Student: The target is the SecDF P1 head subdomain domain-containing protein from Phycisphaerae bacterium.

Target sequence: MRIRFILILLPLLMLGCNNSTGELFAIKPAWTMKMSGLTHYSLGNGLQIWVQESPIVTATDIKTARFVTDDLGNPAVRITLDPRGAERMSRFTEGHVSQPLAVFVDEALISAPVVTGQIGPDFLVMGLGDKSHAESFAERVGEMDLE

Starting minibinder sequence: SRPYSGISVGLFEDEGLYFLSVQFRPRTPDSDPAEEAAGRARLAEVEARLERDPRARRLAARLRALVAAVESGALRPPVPVSVTPSDQ

In silico complex, binder last:
């Protein structure tokens, strides 16, 4: 922002493009029913979900991300979380069986997988569309420091 | 009748872990019986593979429970599931 925009944007630090680094990736709690304080989203397959905007994990919790394909050739990204992110995911999903998680990549909701049991540090991200998008996402997350 | 017309099932094994992706699509007027049959055959194939591997026992049980929940109407399509190593 140039100086003149800053002067006009006094309380506007909260506007627009605030919040960028963790927005490469976020997993947020979601439900299939409307509840107070949740944001409504529609997926392209017709699924309606209500999302808590406070994420469980973000890109800063990712230890590794690697492009992979399943045994049918579908593109995916294997995520391994660091221990702290894995603990948050595990604790939350233990109590969230049969409800969705909202998966965001580049601030877009790409999938809402239903939790079928406690989730640990390792999972797949699906729904990125074509192979090049999945590879690009894995590379961008991989350019963050790996530990 | 079943509440779904298609199942997409992907299985991936990496570093001794199994990763499963399952999607149940809702039945529509455009639903194709051949696609439905192929999806069910693939699901049965994946179930059998998981049942043969002791490391996948919990994942196999989870998959069976998911299928039962969708068949009974406890989970309504669309049901996208992307999940979880069997030993976690």
């Amino acid at each position: 922002m140039r100086i003149r925009f800053i002067l006009i944007l006094l309380p506007l630090l909260m506007l627009g493009c605030n919040n960028s680094t963790g927005e490469l990736f976020a997993i947020k709690p979601a439900w299939t029913m409307k509840m107070s304080g949740l944001t409504h989203y529609s997926l392209g397959n017709g699924l309606q979900i209500w999302v808590q905007e406070s994420p469980i994990v973000t890109a800063t919790d990712i230890k590794t991300a690697r492009f992979v394909t399943d045994d049918l050739g579908n593109p995916a990204v294997r995520i391994t979380l660091d221990p702290r992110g894995a603990e948050r995911m595990s604790r939350f999903t233990e109590g969230h069986v049969s409800q969705p998680l909202a998966v965001f990549v580049d601030e877009a909701l790409i999938s809402a997988p239903v939790v079928t049991g406690q989730i640990g540090p390792d999972f797949l991200v699906m729904g990125l569309g074509d192979k090049s998008h999945a590879e690009s996402f894995a590379e961008r997350v991989g350019e963050m420091d790996l530990e | 009748s079943r509440p779904y017309s298609g199942i997409s099932v992907g299985l991936f094994e990496d570093e001794g872990l199994y990763f499963l992706s399952v999607q149940f699509r809702p039945r529509t007027p455009d639903s194709d019986p051949a696609e439905e049959a192929a999806g069910r055959a693939r699901l049965a194939e994946v179930e059998a593979r998981l049942e043969r591997d002791p490391r996948a026992r919990r994942l196999a049980a989870r998959l069976r429970a998911l299928v039962a929940a969708v068949e009974s109407g406890a989970l309504r399509p669309p049901v996208p599931v992307s999940v979880t190593p069997s030993d976690q």

Tutor: The structures and binding outcomes here are all computed predictions, with no measurements behind them.

Student: Arg42, in the binder's first helix, forms a salt bridge with target Asp71. Would R42F be a step backward?

Tutor: Yes, predicted binding worsens. Phe42 finds no lasting partner, and binder Leu11 loses a hydrogen bond to Asp71. An aromatic ring is probably a poor substitute for a positive charge beside this acidic loop.

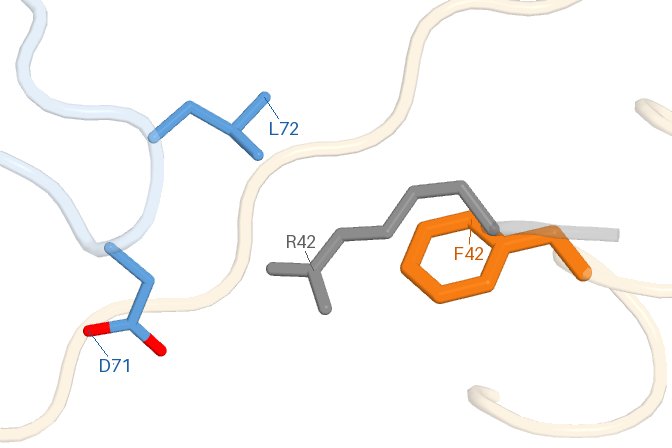
R42F near target Asp71 and Leu72, with the old side chain gray, the new one orange and target residues blue. Here and below, any dashes link polar atoms that lie close in one sampled model; the text counts only contacts that most of the models share.

Student: Binder Phe12, in the first strand, rests against target Val68, Thr69, Asp70 and Leu124. Binder Pro80, in the third, touches target Leu47 and pairs backbones with Val114. How would F12G/P80G change the interaction?

Tutor: It is predicted to weaken it greatly. The binder shifts, with Gly12 just grazing target Asp70 and Asp71, and Gly80 grazing Ala112. Glycines likely cost both packing and strand rigidity, though neither edit can be blamed alone.

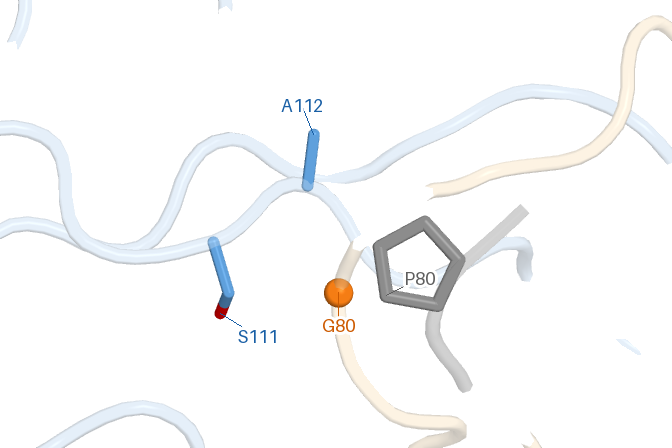
P80G near target Ser111 and Ala112, with the old binder laid onto the new pose.

Student: Does P80S alone, replacing that proline beside target Leu47 and Val114, leave affinity intact?

Tutor: Predicted affinity actually rises sharply, and this mutant becomes the template for further edits. Ser80 gives up Leu47 but keeps the backbone bond to Val114. Some contacts elsewhere go, while binder Phe12 gains target Ala76 and Met126, and binder Asp14 gains target Val68. Removing proline's constraint from a strand may let the binder settle more snugly.

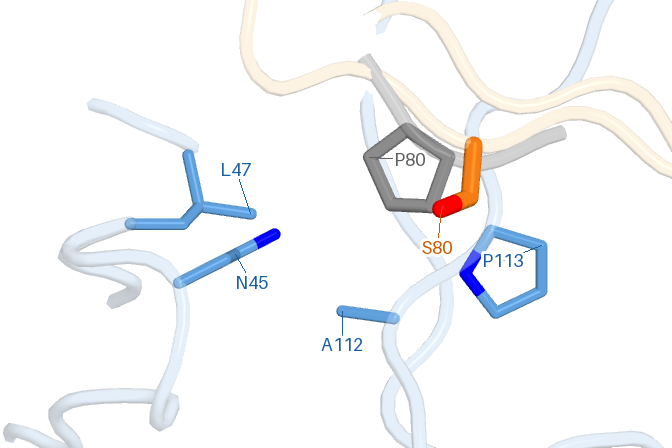
P80S with target Asn45, Leu47, Ala112 and Pro113.

Student: Asp14, in the binder's first strand, also forms salt bridges with target Arg66 and Arg78. What would you anticipate from D14Y?

Tutor: A steep decline in predicted binding. The mutant cannot be placed reliably on the target, so its contacts are unknown. A bulky neutral ring presumably cannot replace a small acid beside those arginines.

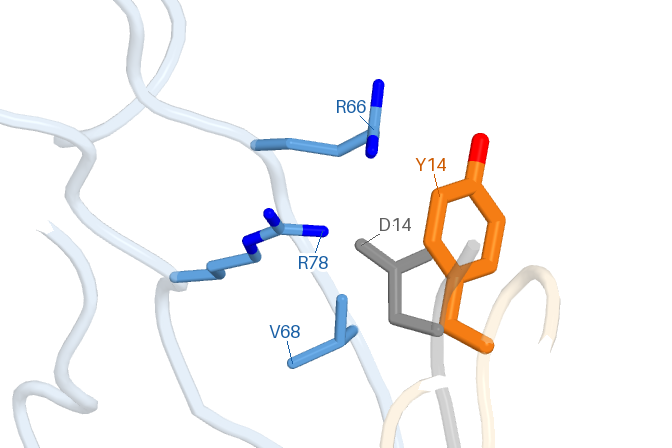
D14Y laid onto the earlier design's pose, with target Arg66, Val68 and Arg78.

Student: Leu75, in a binder loop, leans on target Ser98. Would L75H set the binder back?

Tutor: Yes, modelled binding is weaker. His75 still meets Ser98, and binder Pro85 reaches target Asp122, but binder Leu11 loses its backbone pairing with target Asp71. The local contacts don't explain the decline.

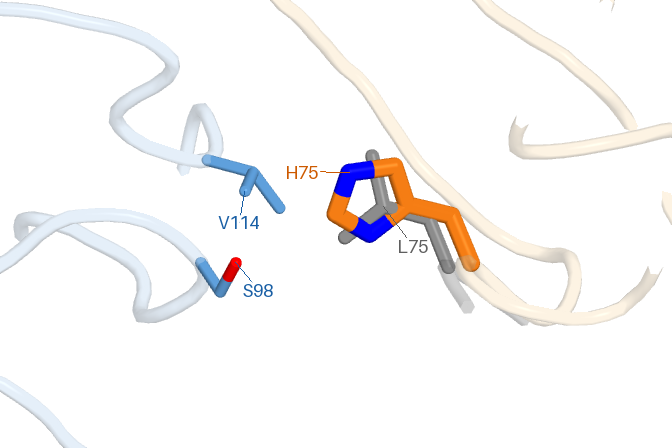
L75H beside target Ser98 and Val114.

Student: Glu15, in a binder loop, makes salt bridges with target Arg66 and Arg78. How would E15W affect the interaction?

Tutor: It would weaken it severely, according to the predictions, and no trustworthy bound arrangement emerges. The large indole probably suits this charged patch much less than a slim polar side chain does.

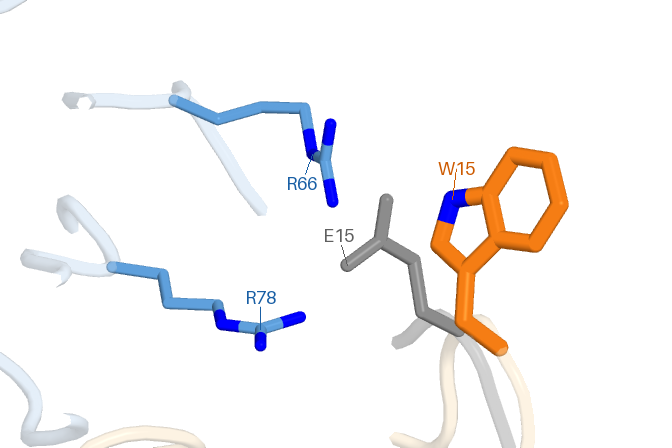
E15W laid onto the earlier design's pose, with target Arg66 and Arg78.

Student: Pro78, in a binder loop, nestles against target Asn45 and Leu47. Does P78Q preserve affinity?

Tutor: No, predicted affinity drops. Gln78 only brushes those residues, and despite new hydrogen bonds elsewhere, binder Phe12 loses target Thr69, Ala76 and Met126. Proline's compact ring may hold this loop in a useful shape.

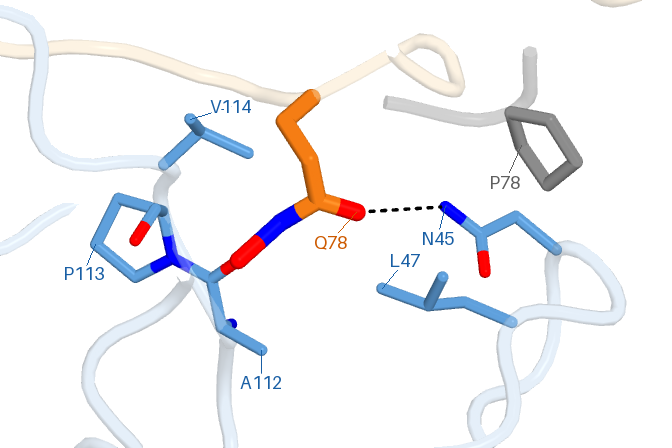
P78Q near target Asn45, Leu47 and Val114, with the old binder laid onto the new pose.

Student: Binder Ser21, in the second strand, touches target Met126, and binder Val79, in the third, touches target Val114. What would you expect from S21A/L79 changes, that is, S21A/V79L?

Tutor: A predicted improvement, making this the new template. Ala21 and Leu79 keep the same partners. Both partners are nonpolar, so more hydrophobic side chains plausibly suit them, but the credit cannot be divided between the edits.

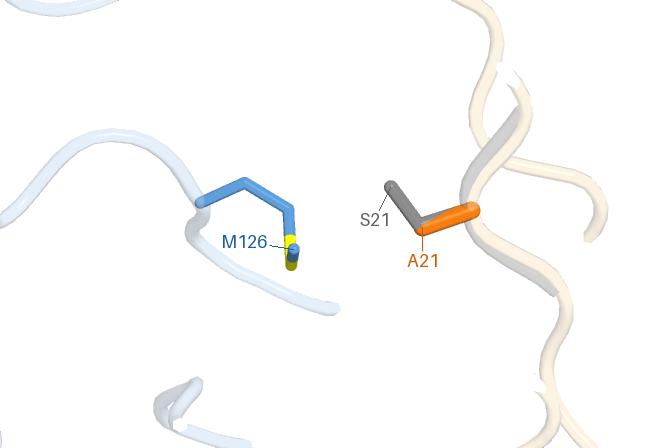
S21A beside target Met126.

Student: Pro77, in a binder loop, has no persistent target contact. Would P77N be a step backward?

Tutor: Yes, a large one in predicted binding. Asn77 reaches target Leu47, but binder Leu79 trades target Val114 for Asn45 and Leu47, and binder Leu11 loses its backbone bond to target Asp71. This proline may matter by positioning its neighbors.

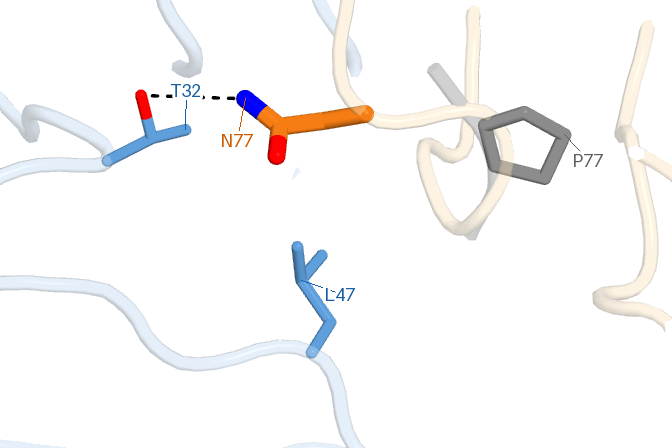
P77N near target Thr32 and Leu47, with the old binder laid onto the new pose.

Student: Binder Leu75 meets target Ser98, and binder Val81, in the third strand, lies against target Thr116. How would L75N/V81N change the interaction?

Tutor: The modelled interaction becomes much weaker. Neither asparagine keeps a stable contact, the binder moves, and its Pro78 and Thr84 lose target Asn45 and Phe123, respectively. Lost nonpolar packing at either position, or both, is a likely cause.

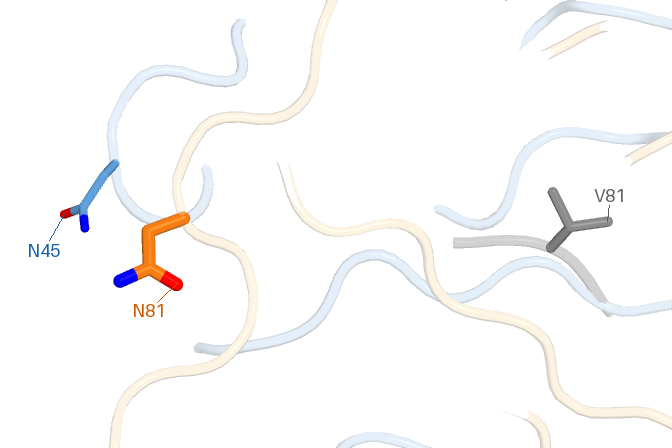
V81N near target Asn45, with the old binder laid onto the new pose.

Student: Phe24, in the binder's second strand, makes no sustained contact with the target. Does F24W leave affinity intact?

Tutor: No, computed affinity falls. Trp24 doesn't engage the target either, yet binder Leu11, Arg42 and Leu75 lose contacts with target Asp71, Leu72 and Ser98, respectively. Perhaps the larger ring disturbs the binder's own packing.

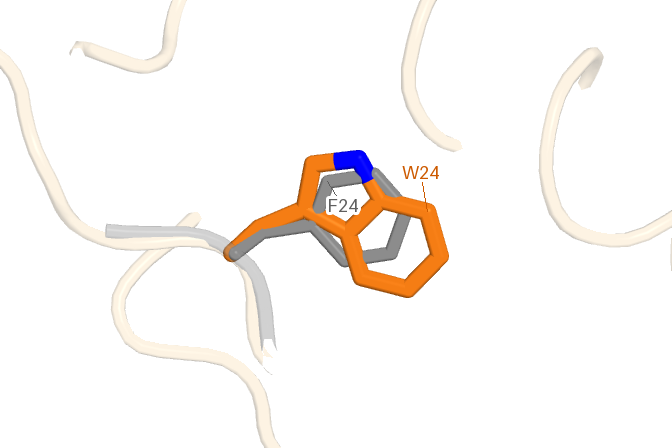
F24W, with no target residue close enough to be drawn.

Student: Thr84, in the binder's C-terminal loop, sits against target Phe123. What outcome would you anticipate for T84S?

Tutor: Better predicted binding, so the template now includes it. Ser84 hydrogen-bonds to the backbone of target Asp122. Binder Ser86 now does too, while touching target Pro121, and binder Gln88 pairs backbones with target Gln118. Dropping threonine's methyl group may let the tail lie closer along the target.

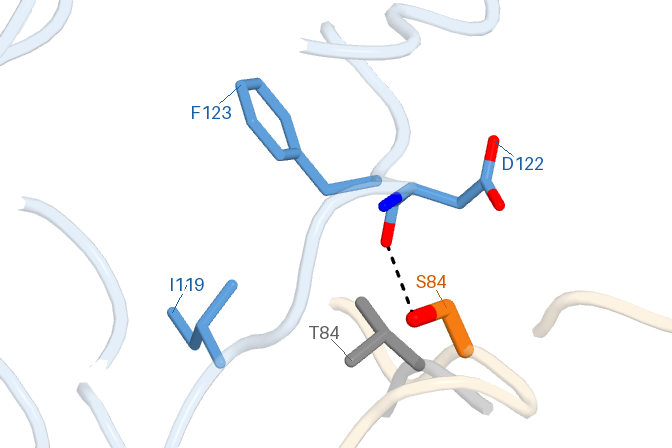
T84S with target Ile119, Asp122 and Phe123.

Student: Binder Glu15 now touches target Arg66 and forms a salt bridge with Arg78, while binder Gln88 has that bond to target Gln118. Would E15I/Q88Y lose ground?

Tutor: Yes, predicted binding is far worse. Ile15 still touches Arg66 but has no bond to Arg78, Tyr88 disengages, and binder Ser86 loses its new contacts. Losing a polar partner for Arg78 and loosening the tail could each contribute.

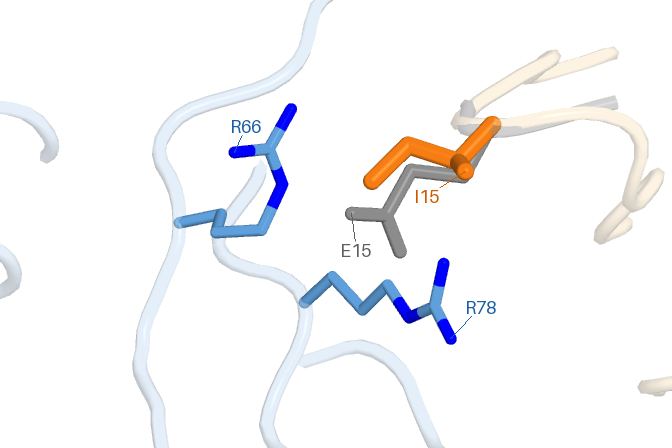
E15I beside target Arg66 and Arg78.

Student: Binder Phe12 now covers target Val68, Thr69, Asp70, Ala76, Leu124 and Met126, with binder Glu15 at the arginines. What would F12G/E15K do to the interaction?

Tutor: It is expected to weaken it drastically. Gly12 merely skims Thr69 and Asp70, Lys15 puts a positive charge against target Arg66, and binder Phe19 loses target Arg78. Lost packing and charge repulsion are both plausible causes, and this mutant cannot separate them.

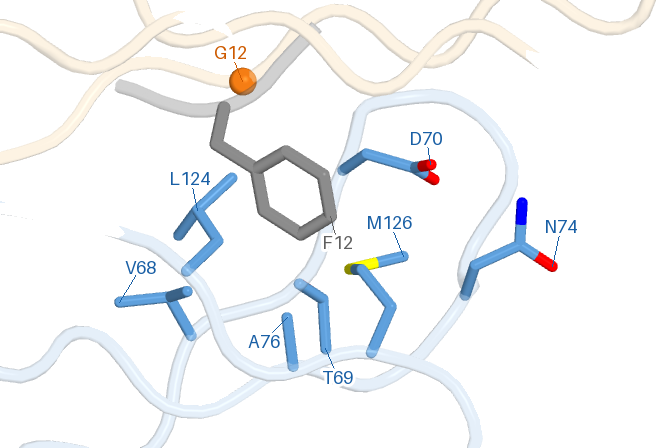
F12G with target Val68, Thr69, Asp70, Ala76, Leu124 and Met126.

Student: Ser86, in the binder's tail, touches target Gly120 and Pro121 and hydrogen-bonds to the Asp122 backbone. Does affinity hold with S86L?

Tutor: No, it is predicted to drop. Leu86 retains only Pro121. Its side chain cannot hydrogen-bond, so a small hydroxyl group probably fits this stretch of target backbone better.

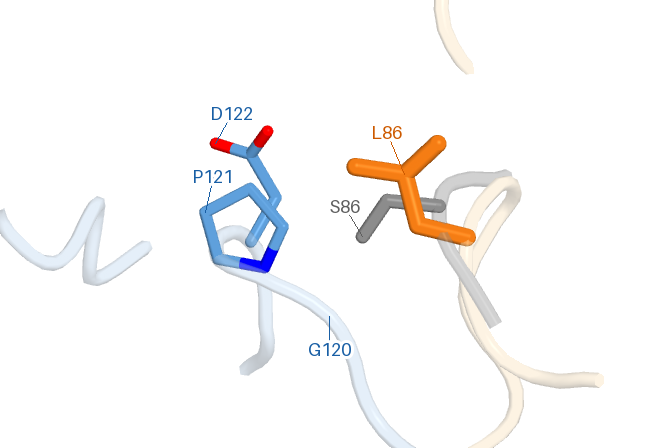
S86L with target Gly120, Pro121 and Asp122.

Student: Binder Ser80 pairs its backbone with target Val114. If you tried S80E, what would you expect?

Tutor: Essentially no change in predicted binding, and the template keeps serine. Glu80 preserves the pairing and adds contact with target Pro113. The backbone seems to matter more here than the choice between these side chains.

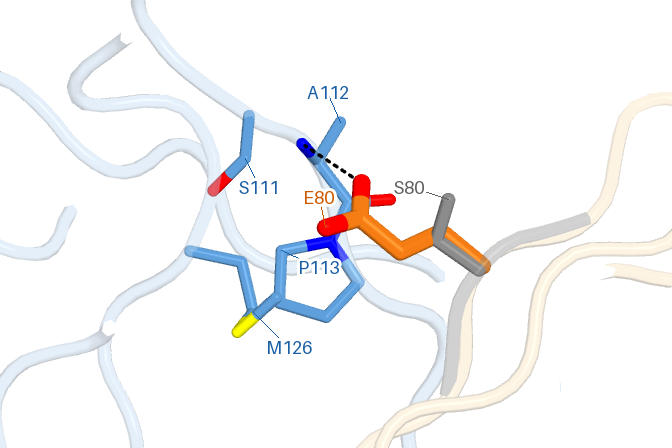
S80E with target Ser111, Ala112, Pro113 and Met126.

Student: Arg62, in the binder's second helix, hydrogen-bonds to target Thr116. Would R62I be a setback?

Tutor: Yes, computed binding worsens. Ile62 has no stable target contact, and binder Leu75 and Ser86 lose contacts too, although binder Phe19 gains target Phe123. A short nonpolar side chain likely lacks the reach and bonding this position needs.

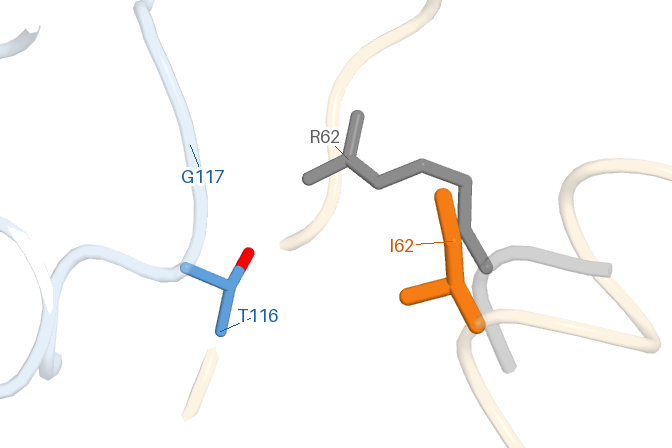
R62I near target Thr116 and Gly117.

Student: And how would R62F, replacing the same partner of target Thr116, change the interaction?

Tutor: It would weaken it greatly in the predictions. Phe62 does touch Thr116, but without the hydrogen bond. Binder Ser86 gains a bond to target Gly120, while contacts with target Asp71, Ser98 and Pro121 are lost. Mere contact apparently cannot replace arginine's polar interaction.

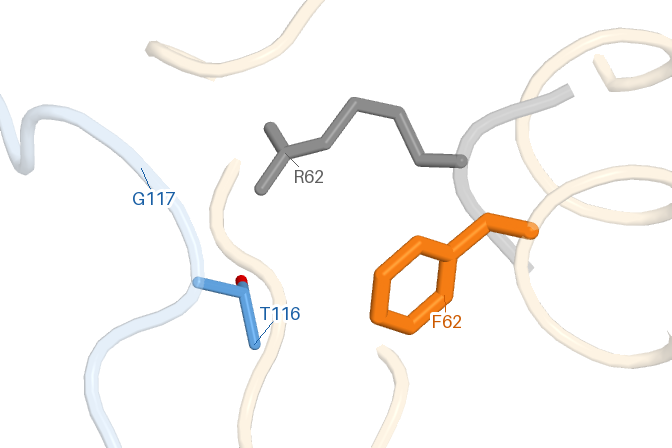
R62F near target Thr116 and Gly117.

Student: Binder Glu15 lies against target Arg66 and makes its salt bridge with Arg78. Does E15Q leave affinity intact?

Tutor: Yes, predicted affinity is about the same, and the template stays as it is. Gln15 still touches Arg66 and now hydrogen-bonds to Arg78. This suggests that a polar partner is enough here, even without a negative charge.

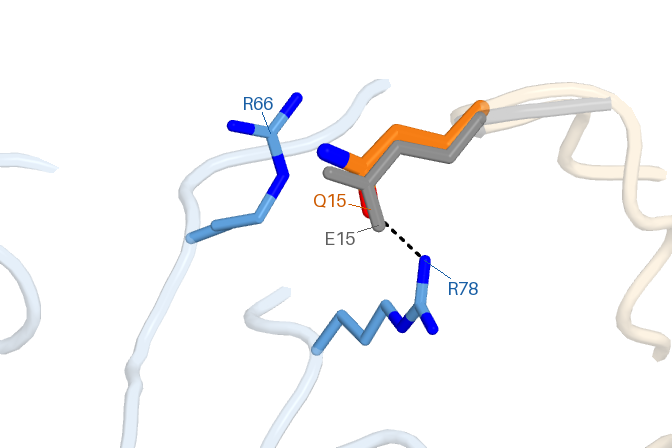
E15Q beside target Arg66 and Arg78.

Student: Which design comes out best overall?

Tutor: The one carrying S21A/V79L/P80S/T84S. It is predicted to bind far better than the start, with a confidently modelled interface.

Its sequence: SRPYSGISVGLFEDEGLYFLAVQFRPRTPDSDPAEEAAGRARLAEVEARLERDPRARRLAARLRALVAAVESGALRPPLSVSVSPSDQ

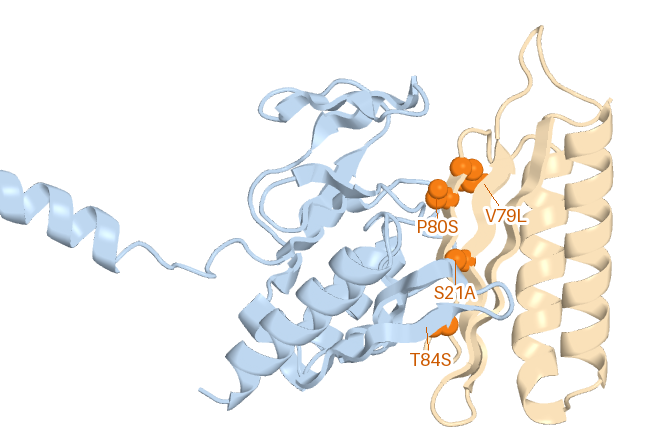
The final complex, with the target pale blue, the binder pale orange and side chains that differ from the start as orange spheres.

Student: So what does this target want from a binder?

Tutor: The predictions favor a small acid at binder position 14, facing target Arg66 and Arg78, with glutamate or glutamine at 15. They favor arginines at binder positions 42 and 62, for target Asp71 and Thr116. Aromatic replacements fare worse at all these positions.

Nonpolar contact comes from binder Phe12, spread over the patch around target Val68 and Leu124, and from binder Ala21, Leu79 and Val81 against target Met126, Val114 and Thr116, respectively. The evidence for those side chains comes only from paired edits. Leucine is also preferred at binder position 75, near target Ser98.

Along the target's backbone, the predictions favor serine or glutamate over proline at binder position 80, and serines at 84 and 86 for bonding to target Asp122. They argue against replacing the binder's loop prolines at 77 and 78, enlarging its Phe24, or stripping its interface strands down to glycine.